User: Which surface of the target, a sporulation protein, does this nanobody cover?

Target sequence: MKRALIFVFMLVALAGCNGAKSQSEIEVKPLGNYTAVDQSEAEKAKKHIIQMEEVIEVKAVTLEKDLYLAVKVKHFDRLRLKKIRQNGFRRLEKTFPKKTIHVSTDKKIFMELDKIEKELRKNSITKKELEKRLKKLDEDMKG

Starting nanobody: EVQLVESGGGVVQPGGSLRLSCVASRIPVSSLSVAWYRQTPGNQRDWLATINSSGSTFYADSVKGRFTVSRDNAKNTVYLQMNSLRPEDTALYYCRDKSSTYWGQGTLVTVSS

This is the structural model for those sequences.
């Protein structure tokens, strides 16, 4: 019994020592997260758009000069959806005159932006990956 | 039909606090985009705050930093915590599911010394 206890204590002590030092460096290494784009401008844009009567939910992602925004709206005909997009664009153009602004009422675009937002909040997407996702999203919006 | 019932209004002194409740029936509140509004006589309803189904929150500039919207899924309730209340916060307060056109009766908040 005493020999088994000594054996267990020695193994635990060695593992604990090595783990503690590595753990300290891991806690200071959020650099992968620093490559993620700051979304404060996207959050400001969403605040402006959520005020629109027709808008139920809003998602937005920004990278460099681009601001991508999609809205979940009540069911409307095609003309009303166009007016909603135009009004959303006009609101954001005033606040972000140097941004290229992309506004969508399409459900697929909304769902993709929602996925990207979740990945950004979890720090599970790099800037490079974000660029690729937004390039694809931009093509889907044109298609 | 989504039924949202406002409660918790009352009389409070300037600088005081009050918590409003918005209780949902028959539908999980976690599936809704719920917004708070207020209205003074002769005026349109003003938007104050929204909590969407994902839990993201948004605030009007007039209340940001003083008001907090939150959700308790177990109680099927959305709250509006109002701090540092001012006389201009006196109004009838409403919560609404943003996918619905229904408005409840509201709950009255009076801020006076």
């Amino acid at each position: 019994m005493k020999r088994a206890l000594i054996f267990v204590f020695m193994l635990v002590a060695l593992a604990g020592c090595n783990g503690a030092k590595s753990q300290s460096e891991i806690e200071v290494k959020p650099l992968g997260n620093y490559t993620a784009v700051d979304q404060s401008e996207a959050e400001k844009a969403k605040k402006h758009i959520i005020q629109m009567e027709e808008v139920i939910e809003v998602k937005a992602v920004t990278l460099e000069k681009d601001l991508y925004l999609a809205v979940k709206v009540k069911h409307f005909d095609r003309l009303r959806l166009k007016k909603i997009r135009q009004n959303g664009f006009r609101r954001l153009e005033k606040t972000f005159p140097k941004k290229t602004i992309h506004v969508s009422t399409d459900k697929k675009i909304f769902m993709e932006l929602d996925k990207i937002e979740k990945e950004l909040r979890k720090n599970s997407i790099t800037k490079k990956e974000l660029e690729k996702r937004l390039k694809k999203l931009d093509e889907d919006m044109k298609g | 039909e989504v039924q949202l019932v406002e409660s918790g209004g009352g009389v409070v002194q300037p600088g005081g606090s009050l918590r409003l409740s918005c209780v949902a029936s028959r539908i999980p509140v976690s599936s809704l985009s719920v917004a708070w509004y207020r209205q003074t006589p002769g005026n349109q309803r003003d938007w104050l705050a929204t909590i969407n189904s994902s839990g993201s929150t948004f605030y009007a500039d007039s209340v940001k930093g003083r008001f907090t919207v939150s959700r308790d899924n177990a109680k099927n309730t959305v709250y509006l915590q109002m701090n540092s209340l001012r006389p201009e916060d006196t109004a009838l307060y409403y919560c609404r599911d943003k996918s619905s056109t229904y408005w409840g009766q509201g709950t009255l908040v009076t801020v006076s010394s």

Reply: It covers a target helix bearing Lys46, Lys47, Ile50 and Gln51, the following loop, and a strand bearing Ile56 and Glu57. Every structure and outcome here is predicted, not measured. Numbering runs sequentially along each chain, without an antibody scheme. Each round starts from the best design so far, called the reference.

User: What happens with Asn52Leu and Phe58Tyr, both in CDR2?

Reply: The pair ranks higher and becomes the reference. The pose shifts, and Leu52 touches target Ile50 as well as Glu57, which asparagine already reaches. Tyr58 keeps the ring's contacts with target Lys46 and Ile50, adds Lys47, and hydrogen-bonds to Glu43 and Lys46. Neither mutation can be credited alone.

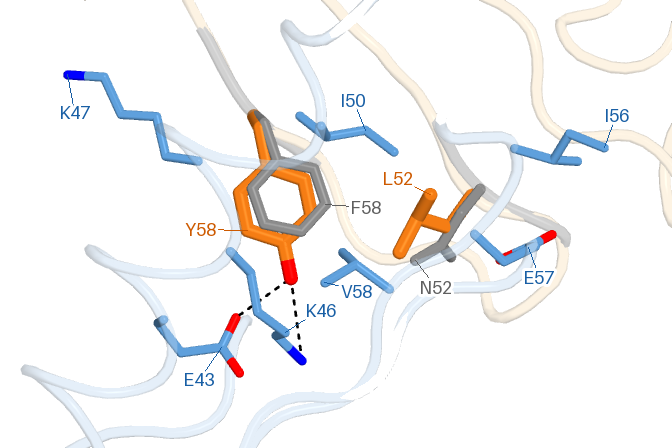
Asn52Leu and Phe58Tyr are overlaid near target Glu43, Lys46, Ile50 and Glu57, with old side chains gray, new ones orange and target residues blue. Only one of the repeated predictions is pictured each time, with dashes for its possible hydrogen bonds; a bond that most other predictions lack is treated as absent in the text.

User: And Leu52Thr?

Reply: Computed binding goes up, so threonine is carried forward. This smaller, polar residue still rests against target Glu57 but gives up Ile50. Binder Tyr58 loses its hydrogen bonds, and Ser53 its backbone bond to target Glu57, so the contacts do not explain the gain.

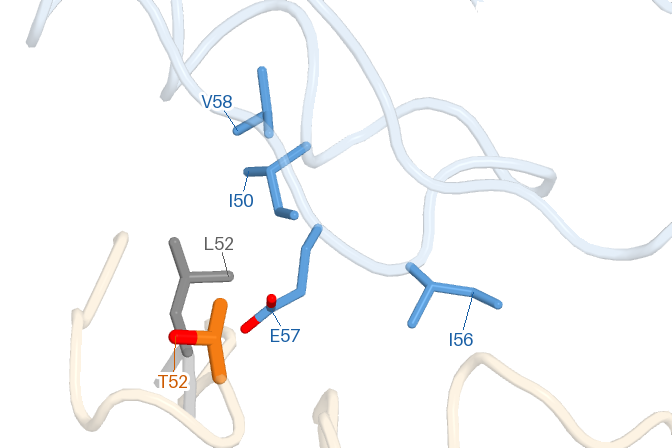
Leu52Thr is shown beside target Ile50 and Glu57.

User: What about Lys98Ile in CDR3?

Reply: It is expected to reduce affinity sharply and is dropped. Lys98 lies against target Ile56 and donates hydrogen bonds to the backbone of Ile50, Met52 and Val55. Isoleucine's side chain cannot make these bonds, which probably removes an anchor, though the variant has no reliable pose to inspect.

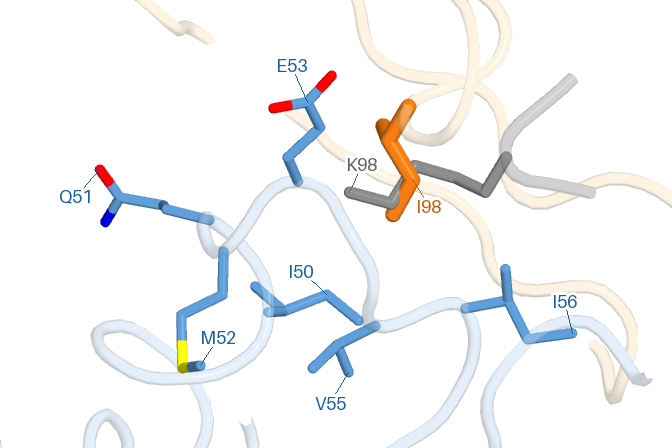
Lys98Ile is shown with target Ile50, Met52, Val55 and Ile56.

User: How does Ser33Tyr in CDR1 fare?

Reply: It ranks far lower, so serine stays. Serine hydrogen-bonds to the backbone of target Ile56. Tyrosine touches Ile56 and Glu57 but lacks that bond, and binder Ser99 loses its contacts with target Ile56 and Lys74. The ring may be too bulky here.

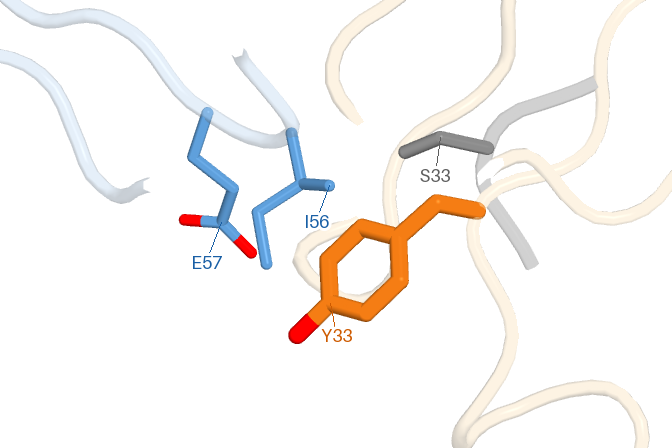
Ser33Tyr appears next to target Ile56 and Glu57.

User: What do Ser53Gly and Tyr58Arg do together in CDR2?

Reply: Computed binding goes down steeply, and neither is kept. In the reference, Ser53 hydrogen-bonds to target Glu57, while Tyr58 lies across target Lys46, Lys47 and Ile50. Glycine removes a hydroxyl, and arginine would bring positive charge toward the lysines. Either could be responsible, and the variant cannot be placed with confidence.

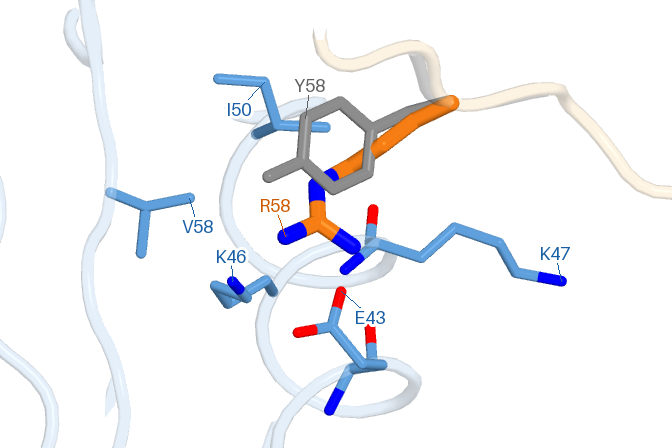
Tyr58Arg is laid onto the earlier pose near target Lys46, Lys47 and Ile50.

User: And Ser54Arg, also in CDR2?

Reply: This ranks lower and is set aside. Serine only grazes target Glu57 and Lys59. Arginine leans on Glu57 and forms a salt bridge with target Asp114, but it also approaches target Lys59 and Lys118, whose repulsion may outweigh those gains.

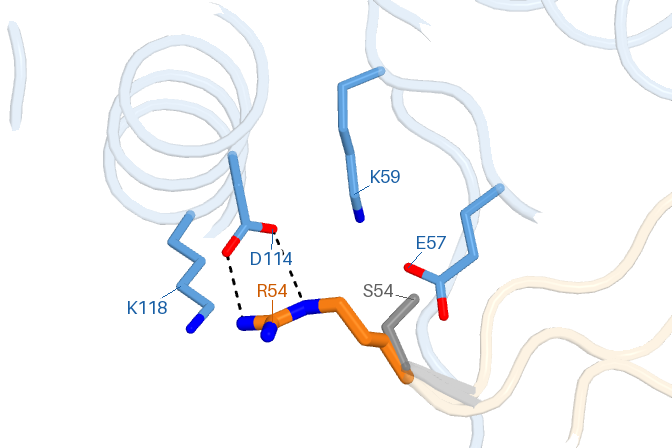
Ser54Arg is overlaid among target Glu57, Lys59, Asp114 and Lys118.

User: What about Ser54His with Thr101Gln?

Reply: Together they are expected to reduce affinity, so the reference stands. His54 hydrogen-bonds to target Glu57 and contacts Lys59 and Phe110, while binder Ser33 gains a bond to that same glutamate. In CDR3, Gln101 brushes target Lys74, where threonine has no stable partner. These added contacts do not account for the decline, and the mutations' effects cannot be separated.

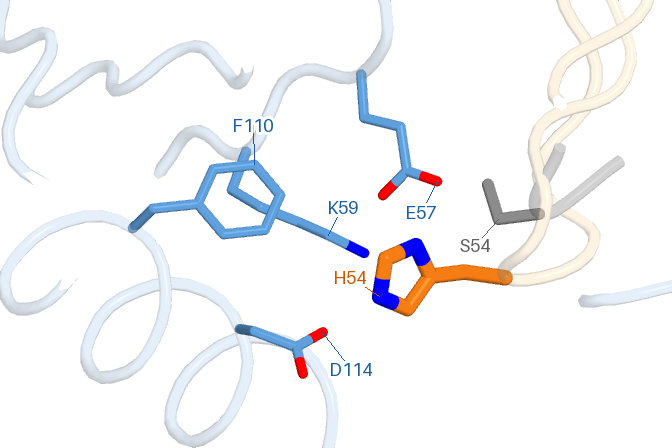
Ser54His is shown with target Glu57, Lys59 and Phe110.

User: What does Ser33Lys do?

Reply: Computed binding falls a long way, and the mutation is discarded. The pose shifts as Lys33 trades serine's bond to target Ile56 for bonds to the backbone of Ile50, Met52 and Val55. Binder Lys98 loses its bond to target Ile50, suggesting that the lysines compete for one site. Binder Thr50 also leaves target Ile50, and Ser53 loses its bond to target Glu57.

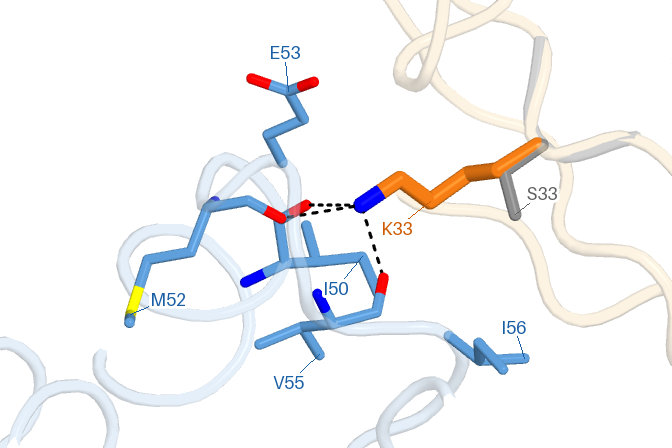
Ser33Lys is overlaid beside target Ile50, Met52, Val55 and Ile56.

User: How about Ser54Asp?

Reply: It is expected to enhance affinity and joins the reference. Serine's glancing contact becomes a salt bridge with target Lys59. That attraction seems to outweigh the nearby negative charge of target Asp114, which fits arginine's poorer showing here.

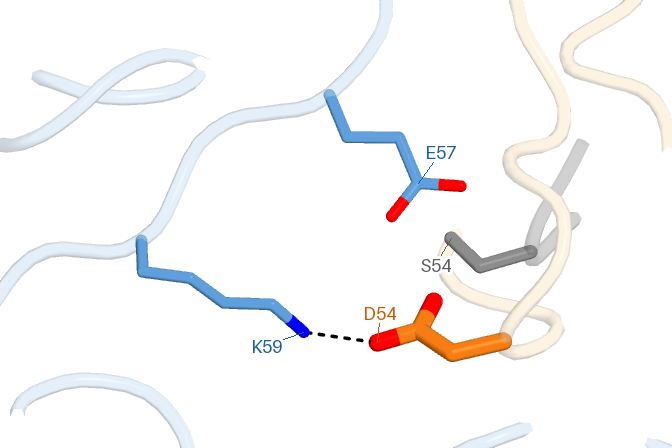
Ser54Asp appears beside target Glu57 and Lys59.

User: And Thr57Tyr in CDR2?

Reply: The ranking is about the same, so threonine remains. It has no lasting contact with the target, whereas tyrosine reaches target Glu27 and Pro30. Binder Ser99 also settles against target Lys74, but Asp54 comes near the like charge of target Glu57, so gains and costs may cancel.

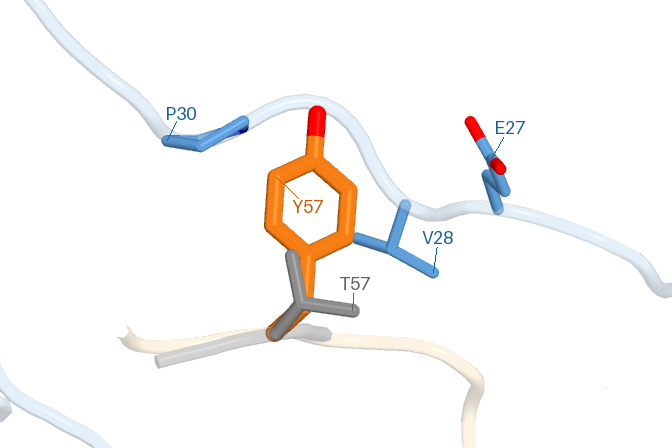
Thr57Tyr is shown with target Glu27, Val28 and Pro30.

User: What comes of Thr50Ile, in the same binder loop?

Reply: Computed binding holds roughly steady, and the reference is unchanged. Both side chains sit against target Ile50, while binder Thr52 loses touch with target Glu57. Extra hydrophobic bulk appears to bring no net benefit.

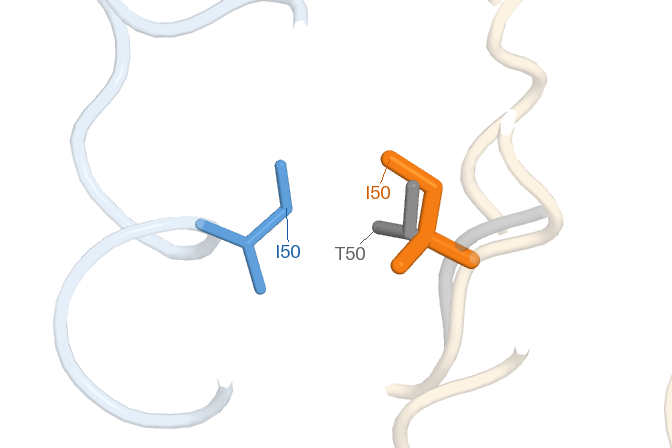
The binder's Thr50Ile is shown against the target's Ile50.

User: What about Lys98Trp?

Reply: It ranks far lower and is rejected. No dependable pose emerges. A large, rigid indole probably cannot reproduce the bonds that lysine's flexible ammonium tip makes to the target backbone at Ile50, Met52 and Val55.

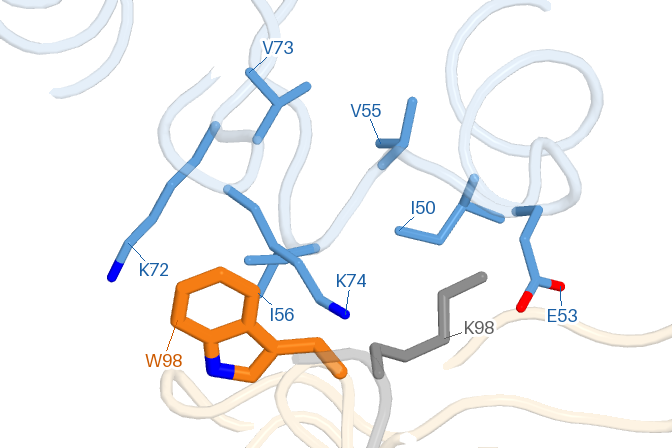
Lys98Trp is laid onto the earlier pose near target Ile50, Val55, Ile56 and Lys74.

User: And Lys98Glu?

Reply: This is expected to reduce affinity greatly, so lysine stays. The variant's placement is again uncertain. Glutamate would point a negative hydrogen-bond acceptor at the target's backbone carbonyls, where lysine supplies a positive donor, a likely mismatch.

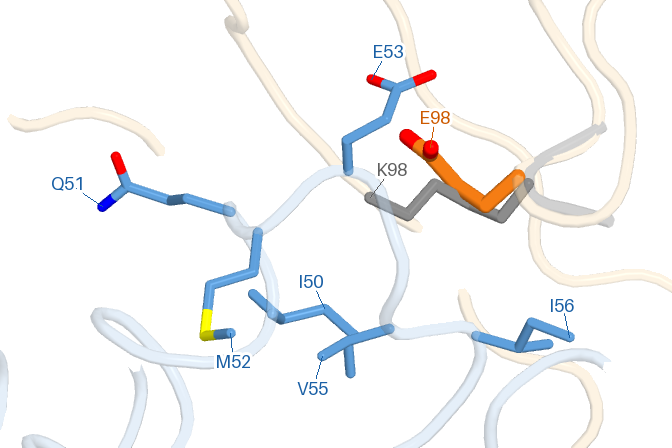
Lys98Glu is laid onto the earlier pose near target Ile50, Met52, Glu53 and Val55.

User: How does Arg96His in CDR3 fare?

Reply: It ranks about level with the reference and is not adopted. Arginine's salt bridge with target Glu53 disappears, and histidine only skims target Lys74. The bridge therefore seems to contribute little.

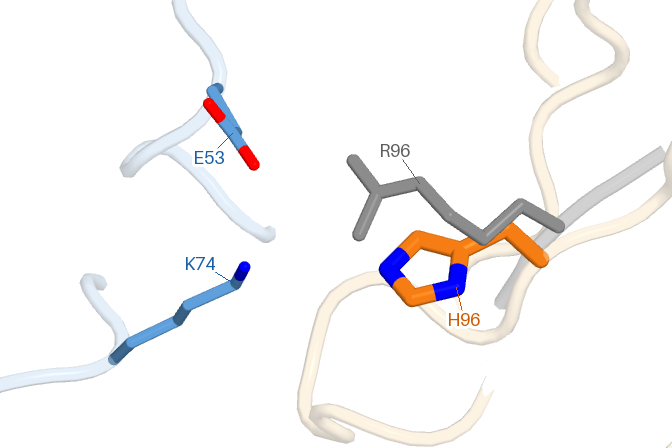
Arg96His is shown with target Glu53 and Lys74.

User: What if a round combines Asp54Ser and Thr57Tyr?

Reply: Predicted affinity hardly moves, and neither is carried forward. Ser54 replaces the salt bridge to target Lys59 with a hydrogen bond, Tyr57 again meets target Glu27 and Pro30, and binder Arg71 gains a backbone bond to target Glu25. These contacts may compensate for losing aspartate, although tyrosine alone brings no gain.

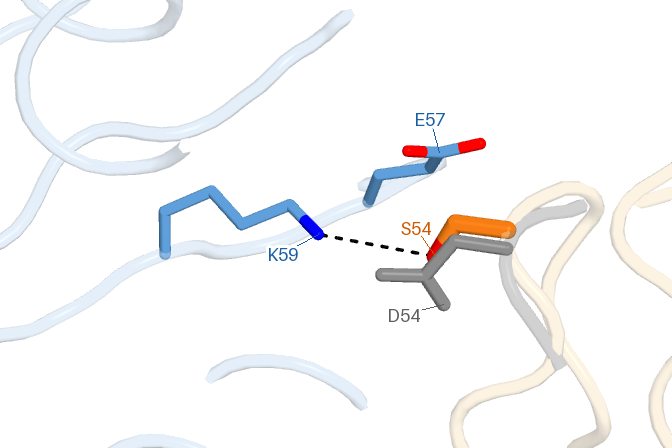
Asp54Ser appears beside target Glu57 and Lys59.

User: And Gly55His in CDR2?

Reply: Computed binding is essentially unchanged, so glycine stays. Glycine lightly touches target Glu27 and Val28, and histidine rests more fully on Val28, apparently without net benefit.

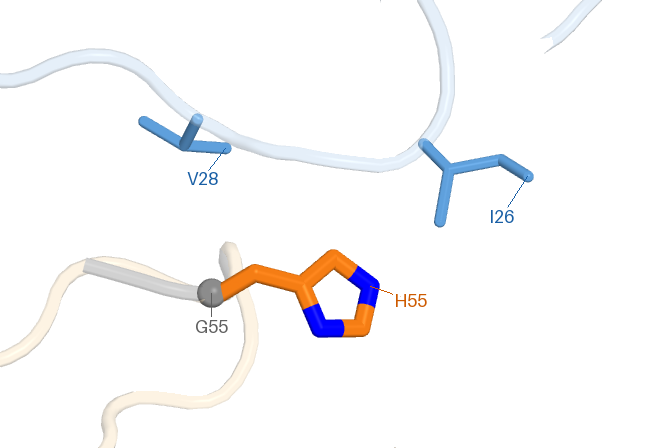
Gly55His is shown near target Ile26 and Val28.

User: Which design is best overall?

Reply: The one carrying Asn52Thr, Ser54Asp and Phe58Tyr. It ranks far higher than the start, and its interface is predicted with confidence.

Final sequence: EVQLVESGGGVVQPGGSLRLSCVASRIPVSSLSVAWYRQTPGNQRDWLATITSDGSTYYADSVKGRFTVSRDNAKNTVYLQMNSLRPEDTALYYCRDKSSTYWGQGTLVTVSS

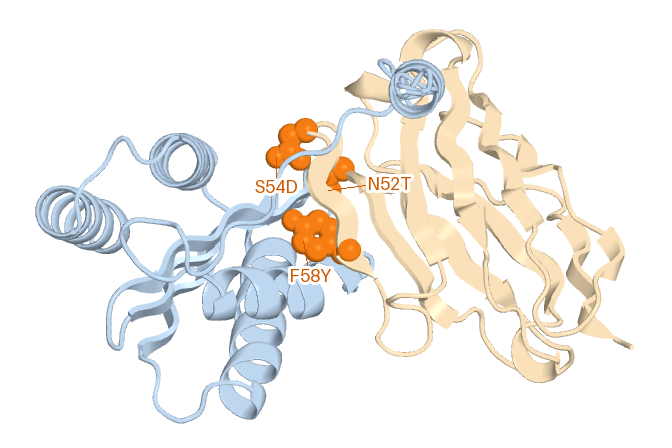
The whole complex shows the target in pale blue and the binder in pale orange, with Asn52Thr, Ser54Asp and Phe58Tyr as orange spheres.

User: What does this target want from a binder?

Reply: The predictions favor side chains that bond to its backbone: lysine at binder position 98 for target Ile50, Met52 and Val55, and a small serine at 33 for target Ile56. Around these, binder Trp47, Thr50 and Tyr58 cover target Ile50, and Ser53 bonds to target Glu57. Trp47 is untested, and binder positions 53 and 58 change only alongside other mutations.

On the binder, threonine is preferred to leucine at 52. Aspartate is favored at 54, facing target Lys59, though serine does about as well when paired with Tyr57. Binder positions 50, 55, 57 and 96 tolerate the replacements tried without improving. The predictions argue against replacing Lys98, enlarging Ser33 or putting arginine at 54, and against the pairs Ser53Gly with Tyr58Arg and Ser54His with Thr101Gln.